Engineer: The target is a DUF86 domain-containing protein from Actinomycetes. Its site is a mostly helical surface mixing hydrophobic and charged side chains, and the binder is a three-helix miniprotein of 71 residues.

Target sequence: MSRSPEDRFSDIRAAIDRCIEYRPYLSGADTAMAGMALDAVLRNLAVIGEAVRALPDSALAEFDGVPWAAIAGLRNVIIHEYFRIQPELIVEILDEELLPLAEALRTRRL

Starting binder: NLREAVREFLRRDGSAAGVQRALTLLRMLRAGWQEFHDMFVGRGDPPEDVQAVQDIVDYIDEIIAEVEALQ

Computed backbone of the complex, before any changes:
């Protein structure tokens, strides 16, 4: 049975929650934890981008002001830049793109 | 980066238990990226995307081999 849009939004919320959980370690002094958290965040960002690519435009259109194209593009950015991505860029993506998405999804119950 | 993070972790705790914790974490991270790779292959995604994920899996495998050599 194919995944419903509701299931995919649930996957997105779960992946966002994991990114938020790991986010403090990216800025932290513990370099071992920062590097492991970075891998985990990168993978969850790719999961989010992949889930957005799989959603129909009609489902995405129900959310105002979300940069869906940029979020969908995260998959390719992450997998092709994995070895070069600086944690500072990832913090910017989390703070500027994912947190607003998390808020939009929270205020709209599925 | 992940390789440097693992080396620092083991510098702090190079005991047999520390090595096993590092391997457990690395295998979990590898499994996640391997799942991504397998999804791309099964769906027929572009070869360059498949290779990009394969390169990540291979990188983690290199780190696993380095840690296993410490046992």
């Amino acid at each position: 049975m194919s995944r419903s849009p509701e299931d995919r939004f649930s996957d997105i919320r779960a992946a966002i929650d994991r990114c938020i959980e790991y986010r403090p370690y990216l800025s932290g002094a513990d370099t071992a934890m920062a590097g492991m958290a970075l891998d985990a965040v990168l993978r969850n960002l790719a999961v989010i981008g992949e889930a957005v690519r799989a959603l129909p435009d009609s489902a995405l259109a129900e959310f105002d002001g979300v940069p869906w194209a940029a979020i969908a593009g995260l998959r390719n950015v992450i997998i092709h830049e994995y070895f070069r991505i600086q944690p500072e860029l990832i913090v910017e993506i989390l703070d500027e793109e994912l947190l607003p998405l998390a808020e939009a999804l929270r205020t709209r119950r599925l | 980066n992940l390789r440097e993070a693992v080396r620092e972790f083991l510098r702090r705790d190079g005991s047999a238990a520390g090595v096993q914790r590092a391997l457990t974490l690395l295998r979990m991270l590898r499994a996640g990226w391997q799942e991504f790779h397998d999804m791309f292959v099964g769906r027929g995604d572009p070869p360059e995307d498949v290779q990009a994920v394969q390169d990540i899996v291979d990188y983690i495998d290199e780190i696993i081999a380095e840690v296993e050599a410490l046992q």

How do they meet?

Analyst: Binder helix 1 lies against target A32, G35 and M36. Helix 2 runs past target D39, R43 and E50, and helix 3 covers target I79, H80, Y82 and F83. Every structure and outcome here is computed, and none is measured in an assay.

Engineer: The start is the current lead, and each step builds on whichever design leads at the time. What does G42A in helix 2 do?

Analyst: It is predicted to be neutral. Neither glycine nor alanine makes lasting contact with the target, and the start stays ahead.

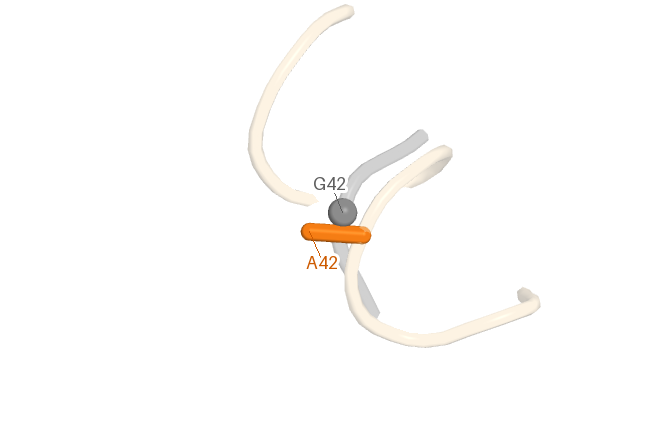
Binder swap G42A, with no target residue near enough to draw; close-ups show old side chains in gray, new ones in orange and target residues in blue. The close-ups each come from a single predicted structure, whose polar contacts are dashed; the text follows the consensus of the predictions, so the two can differ.

Engineer: And L25I with F36L, both in helix 2?

Analyst: The pair ranks better and becomes the current lead. Binder position 25 still rests on target M36. Binder F36 lay against target A46 and V47, whereas leucine only grazes the surface. Binder G32 gains a backbone hydrogen bond to target R43 and binder E35 a salt bridge to it, while binder M39 and E48 lose contacts. The helix may settle differently, but neither swap can take sole credit.

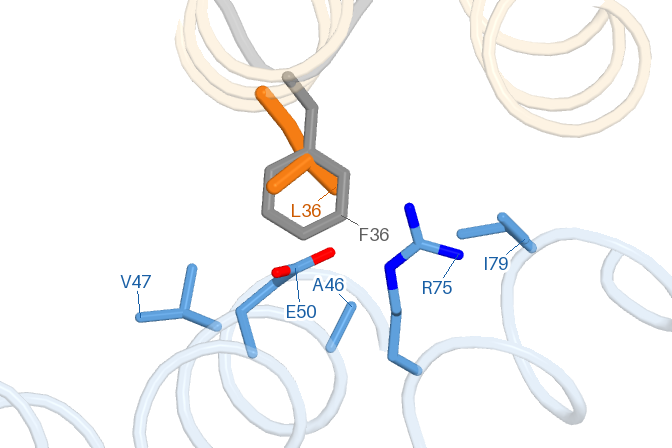
Binder swap F36L with target A46, V47 and I79.

Engineer: What about E8K in helix 1 with I56Q in helix 3?

Analyst: That ranks far worse. Binder position 8 trades packing on target A32 for a hydrogen bond to target T31. Binder Q56 adds hydrogen bonds to target D39 and Y82, but binder Y59 leaves that tyrosine. The new bonds may not repay the cost of taking polar groups out of water, though either swap could be responsible.

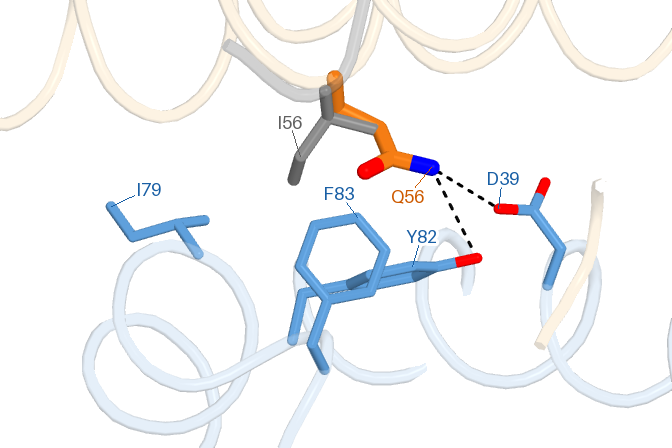
Binder swap I56Q with target D39, Y82 and F83.

Engineer: How does L36Y in helix 2 fare?

Analyst: The calculation disfavors it. Tyrosine touches target A46 and hydrogen-bonds to its backbone, but binder G32 and E35 release target R43. Those links are also absent with phenylalanine, so a ring here may seat the helix less well.

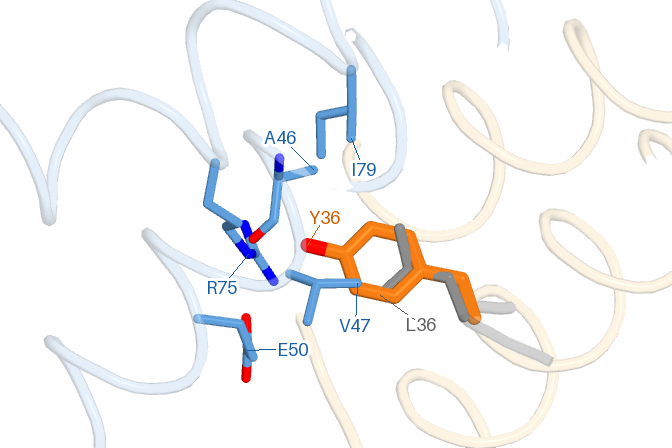
Binder swap L36Y with target A46, V47 and E50.

Engineer: Take F9S in helix 1 with G32I in helix 2.

Analyst: Together they are predicted to be strongly deleterious. Binder F9 covered target M36, which serine scarcely reaches. Binder I32 leans on target R43 without glycine's backbone hydrogen bond. Lost hydrophobic cover and added bulk are both plausible causes.

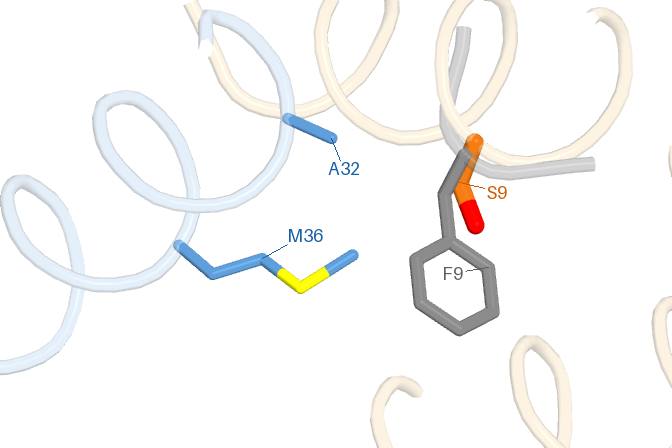
Binder swap F9S with target A32 and M36.

Engineer: What happens with A5F in helix 1?

Analyst: It is predicted to bind more weakly. The ring meets target A32 and G35, as alanine did, but binder E8 loses target A32 and binder E35 loses its salt bridge. Such small target residues let a helix come close, probably leaving little room for a ring.

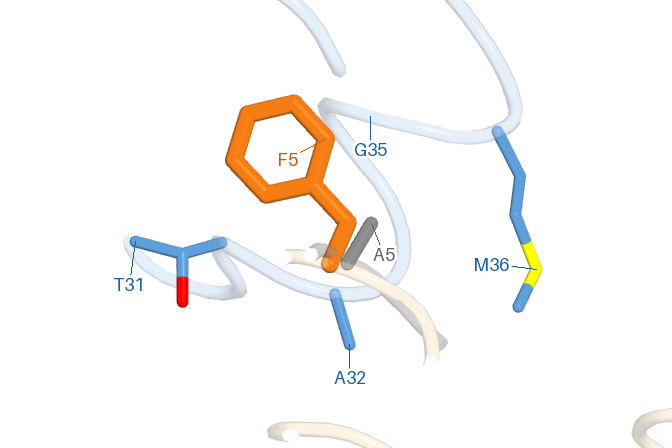
Binder swap A5F with target A32, G35 and M36.

Engineer: And D45E, in the loop after helix 2, with I60R in helix 3?

Analyst: This step ranks worse. Binder E45 keeps the salt bridge to target R75 and adds one to target R53. Binder R60 pairs with target D39, which isoleucine only brushed, and hydrogen-bonds to target Y82, while binder W33 stops packing against that aspartate. The contacts look mostly attractive and don't readily explain the result.

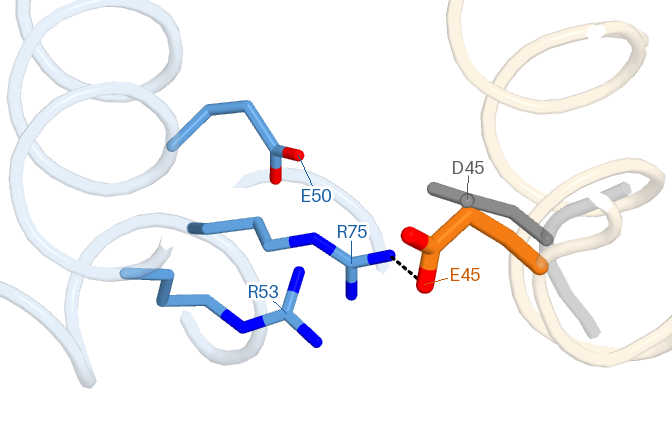
Binder swap D45E with target E50, R53 and R75.

Engineer: What does I25T do in helix 2?

Analyst: The ranking hardly moves, so isoleucine stays. Threonine still sits against target M36, suggesting that a smaller, partly polar side chain can serve here.

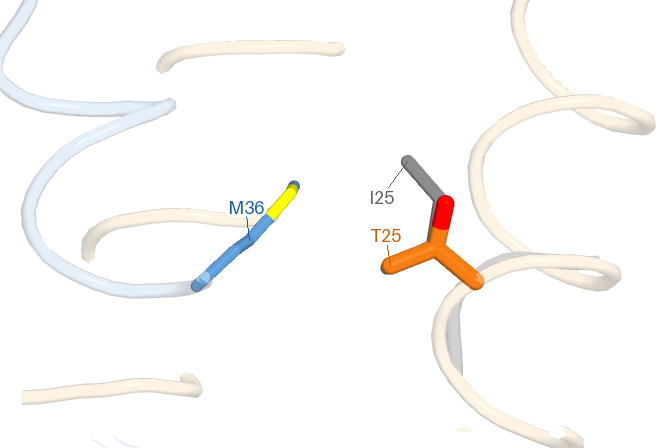
Binder swap I25T with target M36.

Engineer: How about F40L, further along that helix?

Analyst: It is predicted to be neutral and is not kept. Phenylalanine touches target E50, R75 and I79, while leucine retains only the arginine. The ring's wider reach appears dispensable.

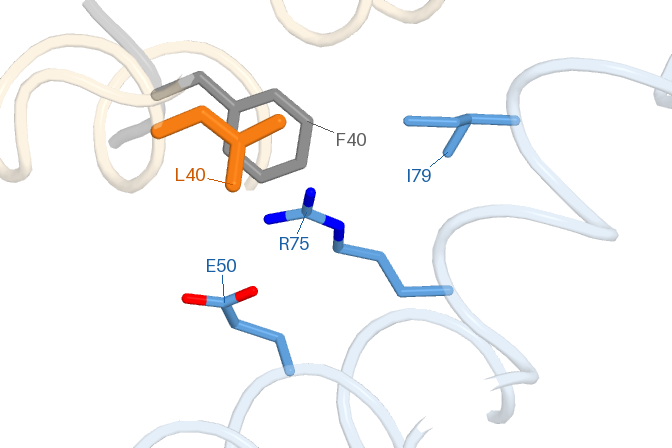
Binder swap F40L with target E50, R75 and I79.

Engineer: Suppose binder helix 2 takes W33M and R43K.

Analyst: The combination is disfavored. Binder W33 hydrogen-bonds to target D39 and nestles among target L42, R43 and Y82, whereas methionine reaches only target R43. Binder K43 preserves the salt bridge to target E50. That makes the lost tryptophan the likelier cause, although this step does not isolate it.

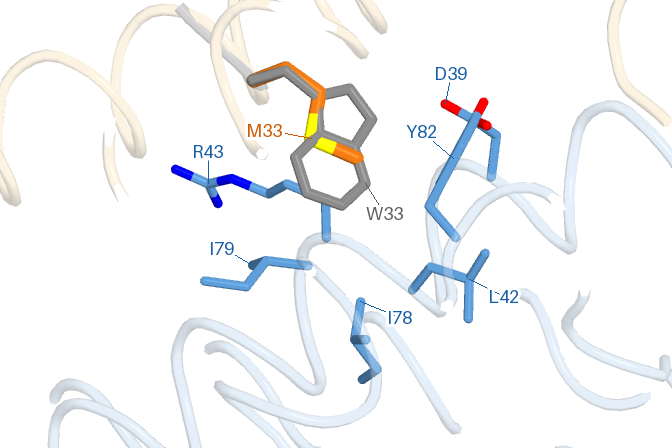
Binder swap W33M with target D39, L42, R43 and Y82.

Engineer: What of L2Y, at the start of helix 1?

Analyst: Predicted binding is far weaker. Tyrosine keeps leucine's contact with target M36 and adds target G35. A larger, polar-tipped ring may fit poorly there, but the contacts don't account for so large a drop.

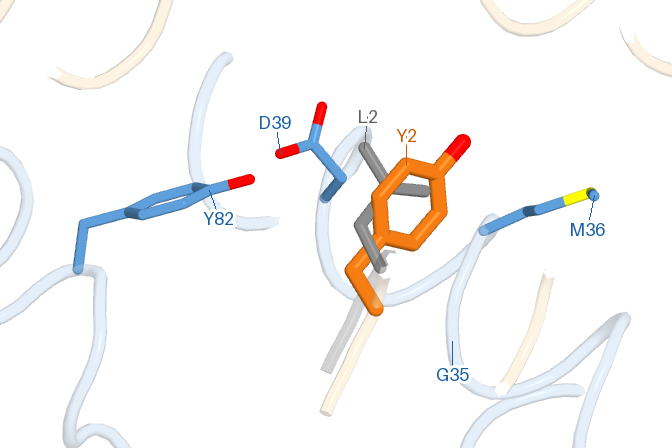
Binder swap L2Y with target G35, M36 and D39.

Engineer: And Y59F in helix 3?

Analyst: It ranks about level, leaving the current lead in place. Either ring lies against target Y82 and F83, so the hydroxyl seems to add little.

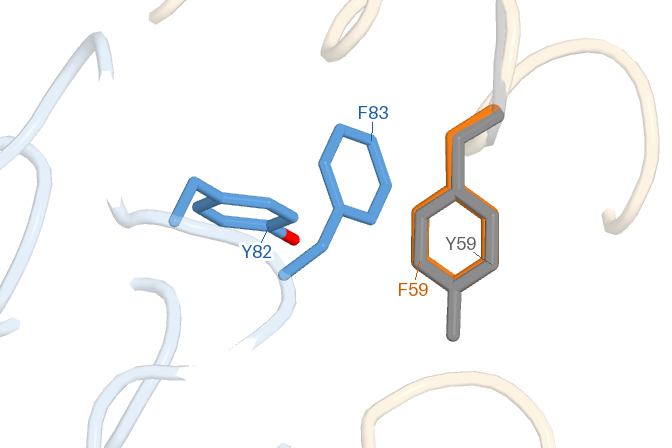
Binder swap Y59F with target Y82 and F83.

Engineer: Where does F40R in helix 2 land?

Analyst: It is strongly disfavored. Arginine forms a salt bridge with target E50 and a hydrogen bond with target N76, but gives up target I79 and puts positive charge beside target R75. Binder D45 loses its bridge to that arginine, and the links to target R43 go too. Since leucine also gives up target I79 without penalty, charge is the likelier problem.

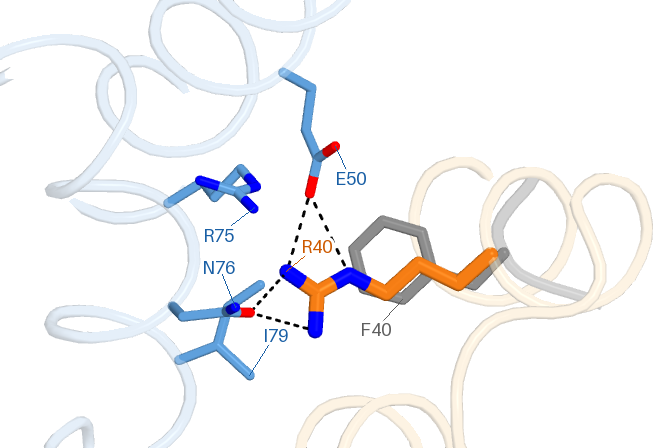
Binder swap F40R with target E50, R75, N76 and I79.

Engineer: What about A52S in helix 3?

Analyst: The calculation is indifferent, and alanine stays. Serine remains against target I79 and replaces packing on target H80 with a hydrogen bond, apparently an even exchange.

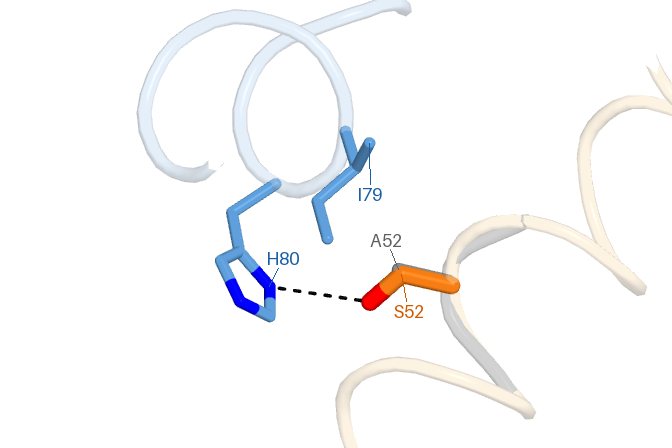
Binder swap A52S with target I79 and H80.

Engineer: How does L29K in helix 2 compare?

Analyst: It is predicted to bind more tightly and becomes the current lead. Leucine lay against target D39 and A40. Lysine forms a salt bridge with that aspartate, rests on target M36 and hydrogen-bonds to its backbone. A hydrocarbon stem with a positive tip plausibly suits this half-greasy, half-acidic spot, even though binder G32 and E35 let go of target R43.

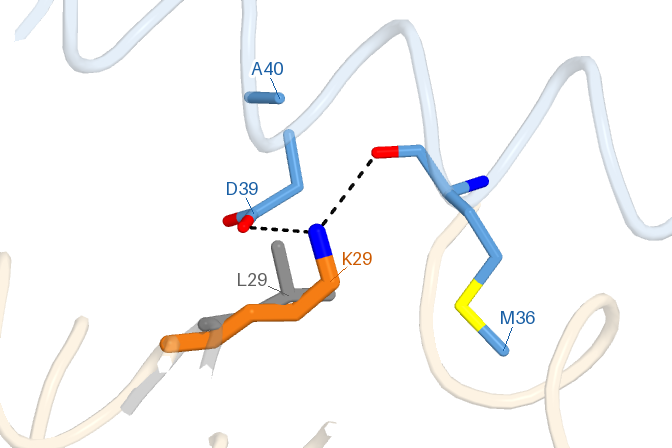
Binder swap L29K with target M36, D39 and A40.

Engineer: And R43W, at the end of binder helix 2?

Analyst: That ranks far worse. Tryptophan exchanges the salt bridge to target E50 for packing on target R3, V47 and E50. The binder shifts, and its A5 comes away from target A32 and G35. Accommodating the ring may disturb the other end of the interface.

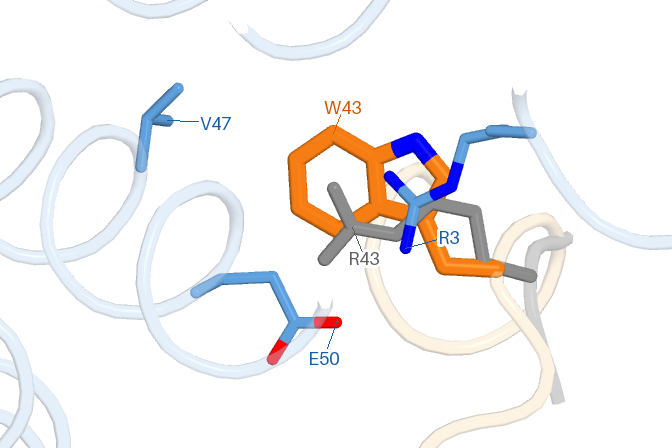
Binder swap R43W with target R3, V47 and E50, the old binder laid onto the new pose.

Engineer: What does R43D do at the same position?

Analyst: It is predicted to be beneficial and is carried forward. Aspartate gives up the bridge to target E50, now a like-charged neighbor, and pairs with target R8. It also removes a positive charge near target R75, while binder D45 gains a bridge to target R53. The surrounding arginines seem to outweigh the glutamate.

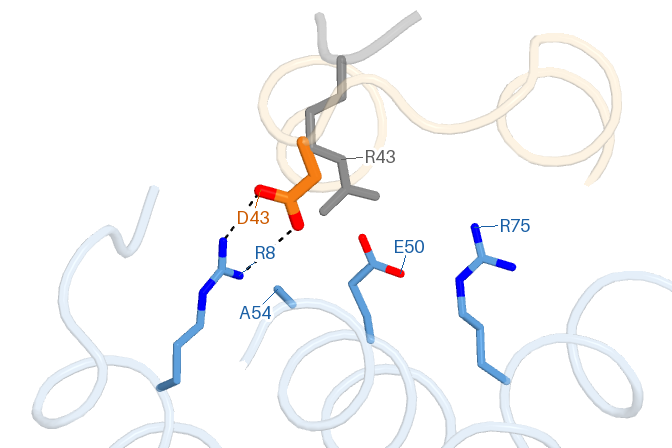
Binder swap R43D with target R8, E50 and R75.

Engineer: And K29L with F40L, both in helix 2?

Analyst: The pair ranks about the same, so the current lead stands. Binder L29 returns to target D39 and A40 without a salt bridge, and binder L40 touches only target E50. Binder G32 regains its hydrogen bond to target R43, and binder W33 its packing on target D39, which may compensate. Lysine's advantage could therefore depend on the rest of the sequence.

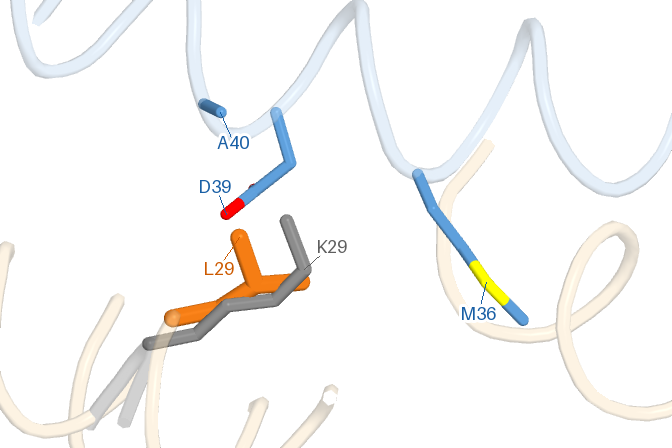
Binder swap K29L with target M36, D39 and A40.

Engineer: Which design is best overall?

Analyst: The one carrying L25I, L29K, F36L and R43D. It ranks far better than the start, and its interface is predicted with confidence.

Final binder: NLREAVREFLRRDGSAAGVQRALTILRMKRAGWQELHDMFVGDGDPPEDVQAVQDIVDYIDEIIAEVEALQ

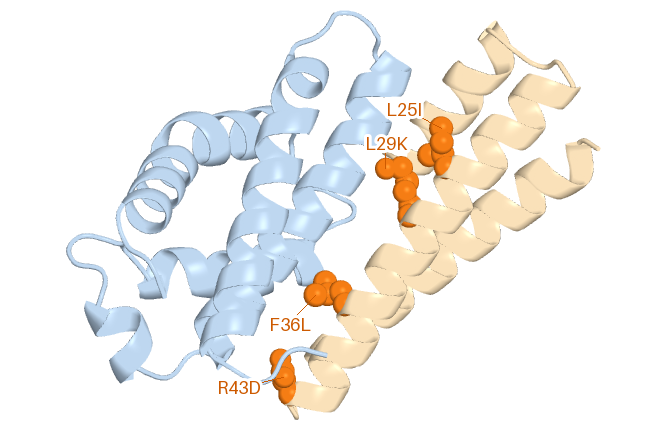
The final complex, with the target pale blue, the binder pale orange and side chains that differ from the start as orange spheres.

Engineer: So what does this target want from a binder?

Analyst: Around target A32, G35 and M36, the predictions favor closely fitted hydrophobic residues: leucine at binder position 2, alanine at 5 and probably phenylalanine at 9. In the middle, they favor binder K29 beside target D39, with some dependence on context, and leucine over tyrosine at binder position 36. Binder W33 and I56 appear to carry the packing around target Y82, although they, like binder F9, change only in paired swaps. Facing target R8, R53 and R75, the preferred design is acidic, with binder D43 joining D45 and D49.

The calculation tolerates threonine at binder position 25, leucine at 40, serine at 52 and phenylalanine at 59. It argues against bulky rings at binder positions 2, 5 and 43, and against arginine at 40. An added salt bridge or hydrogen bond is not enough by itself: the predictions favor side chains whose size and charge suit all their neighbors.